The target was YedF, a sulfurtransferase-like selenium metabolism protein from Heliorestis, possibly represented here by a single domain. Its binding site lay mainly on helices, with neighboring loops, and mixed glutamates with hydrophobic side chains. The binder was a 114-residue nanobody, numbered sequentially rather than by an antibody scheme. All structures and binding outcomes here were computed, and none was measured in an experiment.

Target sequence: MKKTETMTLPESYTVGSEESITSVETDLVLHKSTIYFLKSDSIGQGSEELGKVLIKSFFYTLAEADQVPGTIILLNRAVLLACEESPVLESLLALEERGTQILSCGTCLDYYKMKEKVVSGKVSNMYTLVELLNSATKVVSL

Starting nanobody: QVQLQESGGGLVQAGGSLRLSCAASGSLSSNYAMGWYRQAPGKQREFVAISFGSLTKVAGSVKGRFTISRDNAKNTVYLQMNSLEPEDTAVYYCNVMLYLENYWGQGTQVTVSA

At the start, the binder's framework met the target's loop residues Glu84, Glu85 and Val119. CDR2 covered target Leu93, Ala94, Glu96 and Glu97, while CDR3 reached target Leu89, Glu90, Lys56 and Tyr60. Each design mutated the parent, meaning the best nanobody so far, and was compared with it.

## Design 1: K57L

Think of K57L as a large predicted downgrade to binding. In the parent, CDR2's Lys57 formed a salt bridge with target Glu96. With leucine, no reliable pose emerged, which suggested that a hydrocarbon side chain could not stand in for that charge pair.

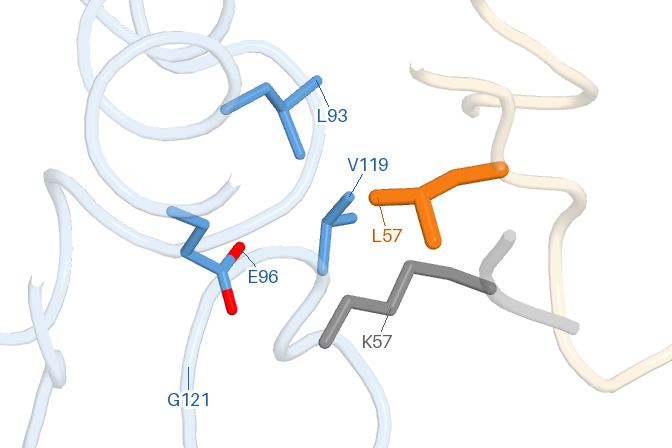
K57L near target Leu93, Glu96, Val119 and Gly121, with the old side chain gray, the new one orange and target residues blue. In every panel, a dashed line is a polar contact in that particular model; the text counts only contacts that most of the models share.

## Design 2: I50V/G53D

After I50V/G53D, predicted binding deteriorated sharply, and the nanobody could not be placed with confidence. In CDR2, Ile50 had packed against target Leu93, and Gly53 had grazed target Glu97. Valine may have been too short, or aspartate repelled by the glutamate; the effects could not be separated.

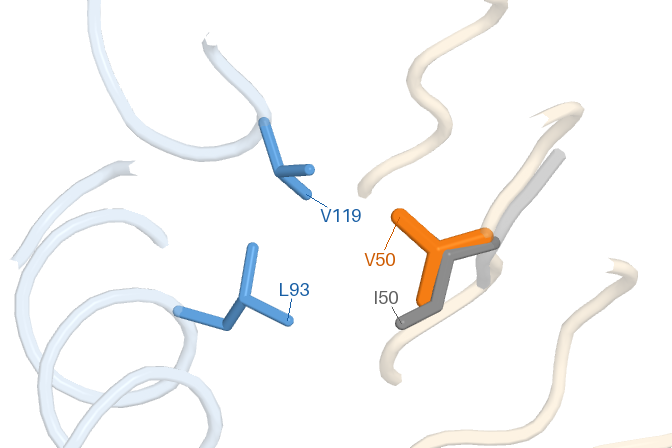
I50V beside target Leu93 and Val119.

## Design 3: M97L

Following M97L, the complex showed improved predicted binding, and this design became the parent. Like methionine, the CDR3 leucine rested against target Leu89 and Glu90, while binder Lys57 gained a hydrogen bond to the backbone of target Gly121. The less flexible leucine may have filled the same space more snugly.

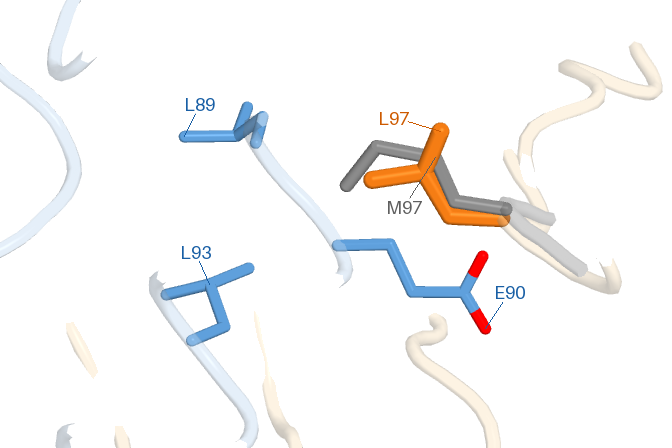
M97L with target Leu89, Glu90 and Leu93.

## Design 4: Y32F/F52Y

With Y32F/F52Y included, the binder was predicted to outbind the parent, and both mutations were carried forward. In CDR1, Phe32 brushed target Glu90, where tyrosine had made no steady contact. In CDR2, Tyr52 kept phenylalanine's packing on target Leu93, Ala94 and Glu97, while binder Lys57 lost its bond to target Gly121. These small shifts did not explain the gain or credit either mutation.

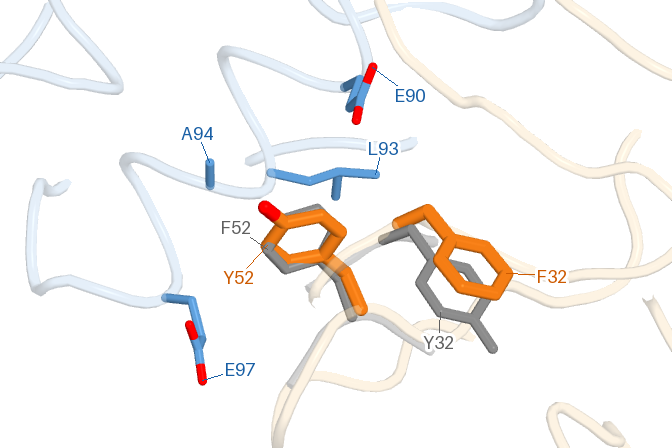
F52Y and Y32F with target Glu90, Leu93, Ala94 and Glu97.

## Design 5: Y99G

Y99G counted as a predicted upgrade to binding and was kept. This CDR3 position hydrogen-bonded to target Glu90 through its backbone, so the bond survived removal of the ring. Neighboring Leu100 regained packing on target Lys56, a contact seen in the starting design. Glycine's flexibility probably let the loop settle better.

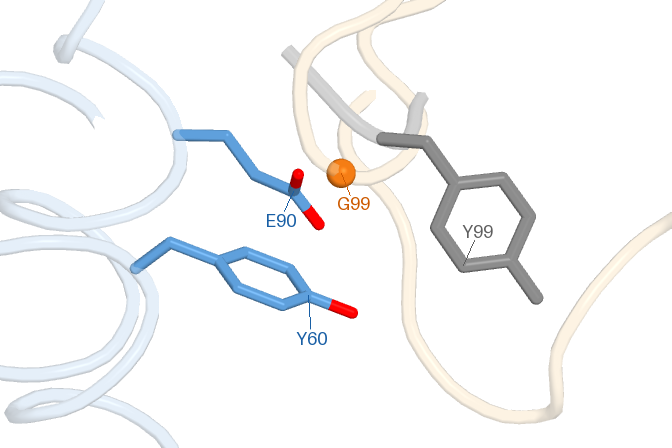
Y99G near target Tyr60 and Glu90.

## Design 6: L97M/L98H/L100I

After L97M/L98H/L100I, all in CDR3, predicted binding remained comparable, and the parent stayed. Met97 still lay against target Leu89 and Glu90, and His98, like leucine, only skimmed Glu90. Ile100 kept target Tyr60 but lost Lys56, while binder Ala33 gained packing on Glu90. Small gains and losses may have cancelled.

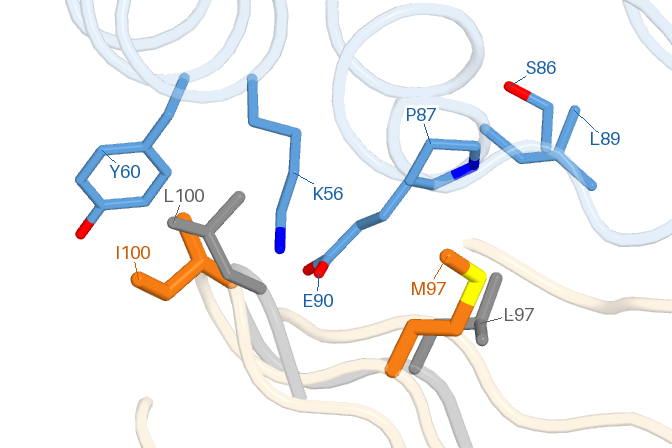
L97M and L100I with target Lys56, Tyr60, Ser86, Pro87, Leu89 and Glu90.

## Design 7: Y52F/G99Y

Following Y52F/G99Y, the complex showed severely impaired predicted binding. Both mutations restored starting residues. Phe52 still covered target Leu93, Ala94 and Glu97 but lacked the contact with Glu90 that Tyr52 made in this parent. Tyr99 kept the backbone bond to Glu90. The drop agreed with glycine's earlier benefit at 99, though losing the hydroxyl at 52 may also have contributed.

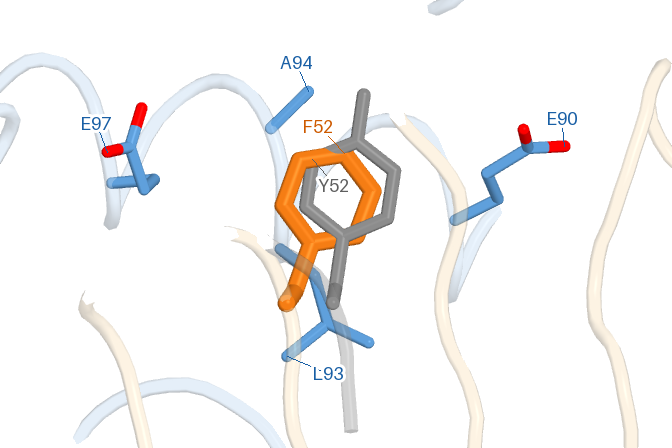
Y52F with target Glu90, Leu93, Ala94 and Glu97.

## Design 8: L97P

As long as L97P was included, the binder was expected to underperform the parent. Proline touched target Glu90 but no longer Leu89. In the framework, Tyr37 lost its packing on target Glu84, and Phe47's backbone hydrogen bond moved from Glu84 to Glu85. New contacts, from binder Ala33 to Glu90 and Lys57 to the backbone of target Val119, did not compensate. Proline's short, constrained ring probably left Leu89 uncovered and shifted the fit.

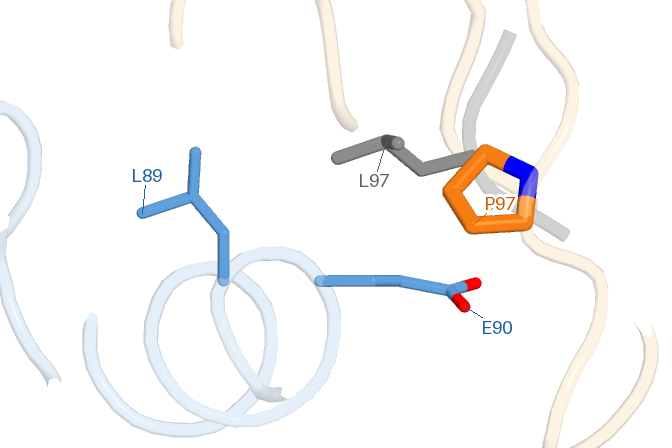
L97P beside target Leu89 and Glu90.

## Design 9: A33I/L97S

Think of A33I/L97S as a major downgrade to predicted binding. In CDR1, Ala33 had only lightly touched target Glu90, whereas isoleucine packed against Leu89, Glu90 and Leu93; binder Ile50 also reached target Val119. However, Ser97 lost Leu89 and scarcely met Glu90, binder Leu100 left target Lys56 and Tyr60, and Tyr37 left Glu84. Added bulk in CDR1 apparently could not replace the hold of CDR3, and may have displaced it.

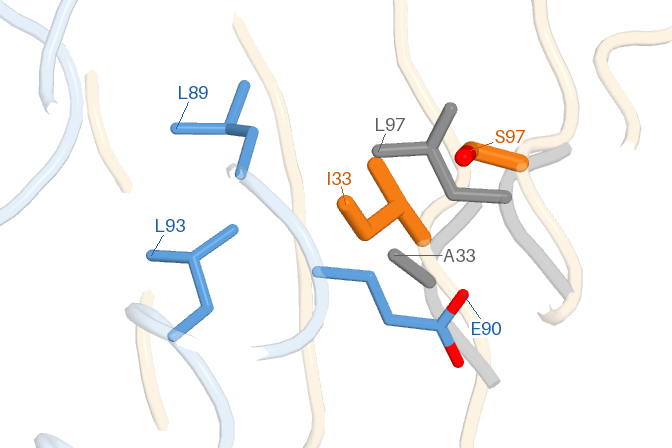
A33I and L97S with target Leu89, Glu90 and Leu93.

## Design 10: L98Q

Predicted binding after L98Q was about the same, so the parent was retained. Either side chain at this CDR3 position only grazed target Glu90, although binder Lys57 recovered its bond to the backbone of target Gly121. Position 98 seemed peripheral enough to accept a polar residue.

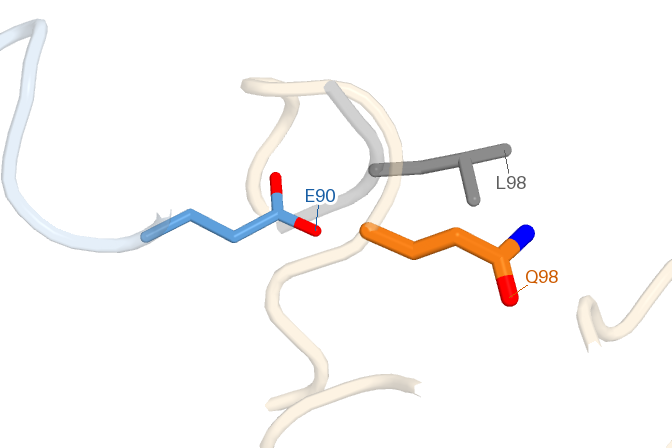
L98Q near target Glu90.

## Design 11: L97S/L100Y

Following L97S/L100Y, the modelled complex showed weaker binding. Tyr100 preserved leucine's contacts with target Lys56 and Tyr60, adding packing and a hydrogen bond with target Ser57. Ser97 touched target Glu90 but lost Leu89, while binder Tyr37 and Tyr52 lost target Glu84 and Glu97, respectively. Losing hydrophobic bulk at 97 was a plausible cause, but tyrosine's own effect remained unknown.

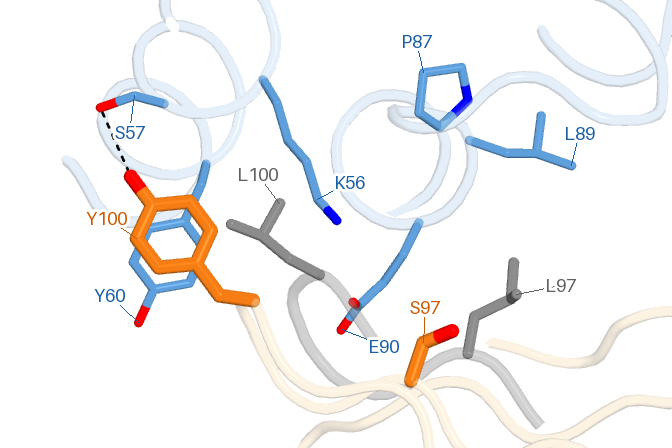
L100Y and L97S with target Lys56, Ser57, Tyr60, Pro87, Leu89 and Glu90.

## Design 12: G53H/K57D

With G53H/K57D, the binder was predicted to fall far short of the parent, and no dependable pose was found. Lys57 had paired with target Glu96 and leaned on Val119, so aspartate would have put like charges together. Histidine also added bulk where Gly53 lay close to target Glu97. Either change could have disrupted CDR2.

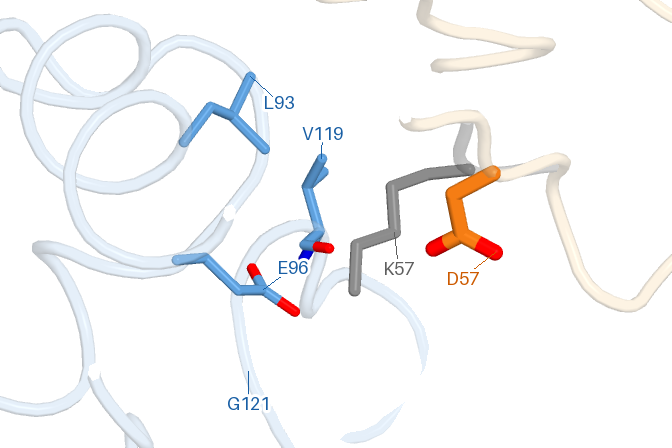
K57D, laid onto the parent's pose, with target Leu93, Glu96, Val119 and Gly121.

## Design 13: S29A/N31I/N102S

S29A/N31I/N102S amounted to a predicted upgrade, and all three mutations entered the parent. Positions 29 in CDR1 and 102 in CDR3 made no steady target contact before or after, and Ile31, like asparagine, only brushed target Glu90. The unmutated binder Ala33, however, gained packing and a backbone hydrogen bond with Glu90. The benefit was probably indirect, through the positioning of CDR1, and could not be assigned to one mutation.

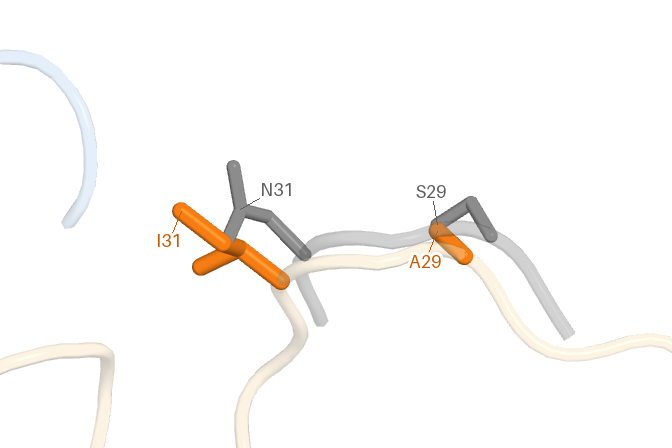
N31I and S29A, with no target residue close enough to be drawn.

## Design 14: Y52L/S54L/L55Q

After Y52L/S54L/L55Q, computed binding deteriorated greatly, leaving the pose uncertain. In the parent's CDR2, Tyr52 had spanned target Glu90, Leu93, Ala94 and Glu97, Ser54 had bonded to Glu97 through its backbone, and Leu55 had covered Leu93, Glu96 and Glu97. Removing the ring, enlarging the serine and making the leucine polar together probably spoiled the fit along this helix.

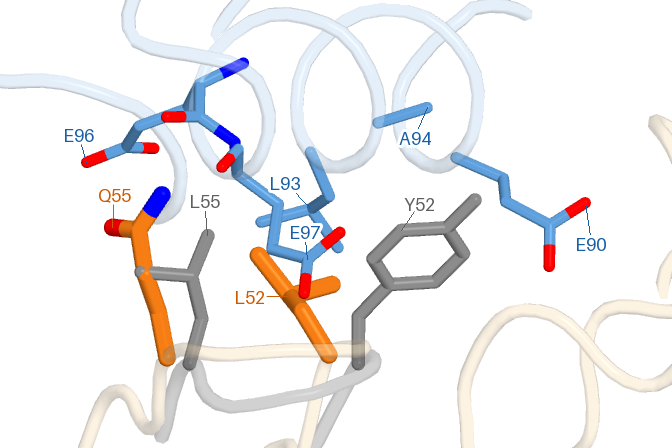
Y52L and L55Q, laid onto the parent's pose, with target Glu90, Leu93, Ala94, Glu96 and Glu97.

## Design 15: Y52H/L97Y

Following Y52H/L97Y, the complex showed much poorer predicted binding. His52 kept target Glu90, Leu93 and Ala94 and traded packing on Glu97 for a hydrogen bond. Tyr97 met Glu90 but not Leu89. Binder Ala33 and Gly99 both lost their backbone bonds to Glu90, and Tyr37 lost target Glu84. The large ring at 97 may have pushed the loops out of place, though histidine could have shared the blame.

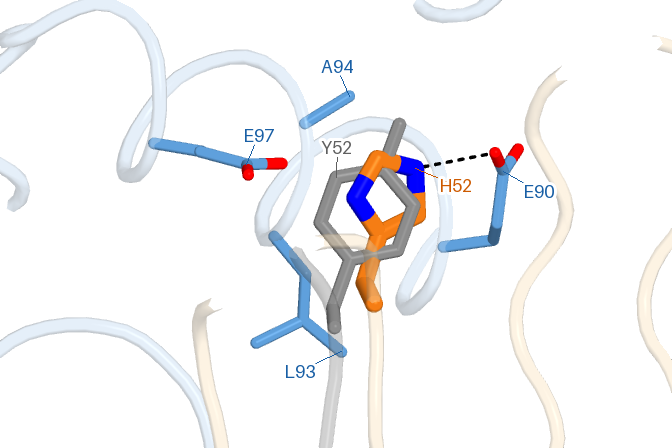
Y52H with target Glu90, Leu93, Ala94 and Glu97.

## Design 16: I31V/L97I

As long as I31V/L97I was present, the binder was expected to trail the parent. Val31 still grazed target Glu90, and Ile97 kept leucine's contacts with Leu89 and Glu90, but binder Ala33 lost its packing on Glu90. Branching nearer the backbone at 97, or the shorter side chain at 31, may have loosened the fit.

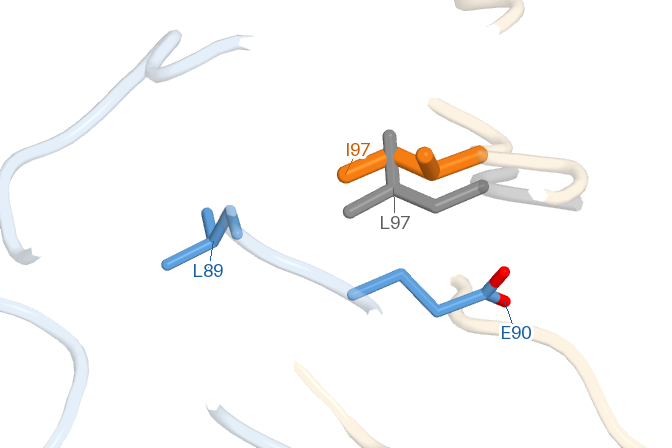
L97I beside target Leu89 and Glu90.

## The best design and what the target favored

Design 13 was the best overall, carrying S29A/N31I/Y32F/F52Y/M97L/Y99G/N102S. Its predicted binding was far better than that of the starting nanobody, and its interface was modelled with confidence.

Final nanobody: QVQLQESGGGLVQAGGSLRLSCAASGSLASIFAMGWYRQAPGKQREFVAISYGSLTKVAGSVKGRFTISRDNAKNTVYLQMNSLEPEDTAVYYCNVLLGLESYWGQGTQVTVSA

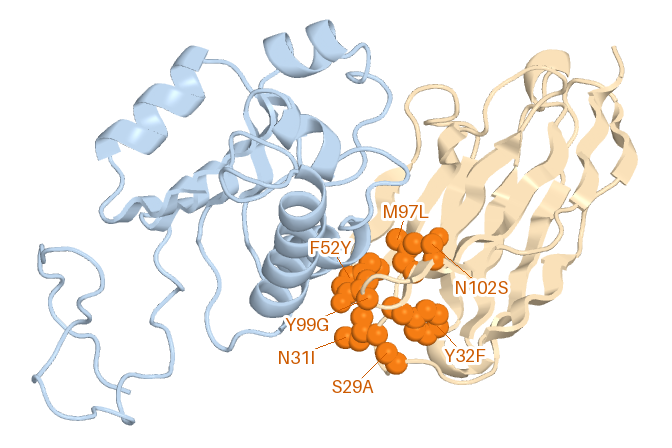
The whole final complex, with the target pale blue, the binder pale orange and side chains that differ from the start as orange spheres.

The predictions favored a binder gathered around target Glu90, with backbone hydrogen bonds from Ala33 and a flexible Gly99. Binder position 97 suited a medium-sized hydrophobic side chain reaching target Leu89, preferably leucine, while Leu100 covered target Lys56 and Tyr60. Position 98 tolerated polar residues.

In CDR2, the favored arrangement had an aromatic Tyr52 and hydrophobic Ile50 and Leu55 over target Leu93, small residues at 53 and 54, and a positive Lys57 facing target Glu96. The framework, never mutated, held target Glu84 and Glu85 through Tyr37, Phe47 and a salt bridge from Arg45.

The predictions argued most directly against removing the charge at binder position 57, placing proline at 97 or keeping tyrosine at 99. Serine, tyrosine or isoleucine at 97, bulk at 33 or 53, and replacements for Tyr52 also accompanied weaker predicted binding, though only alongside other mutations. New contacts tended not to pay off when the packing on target Leu89 was lost.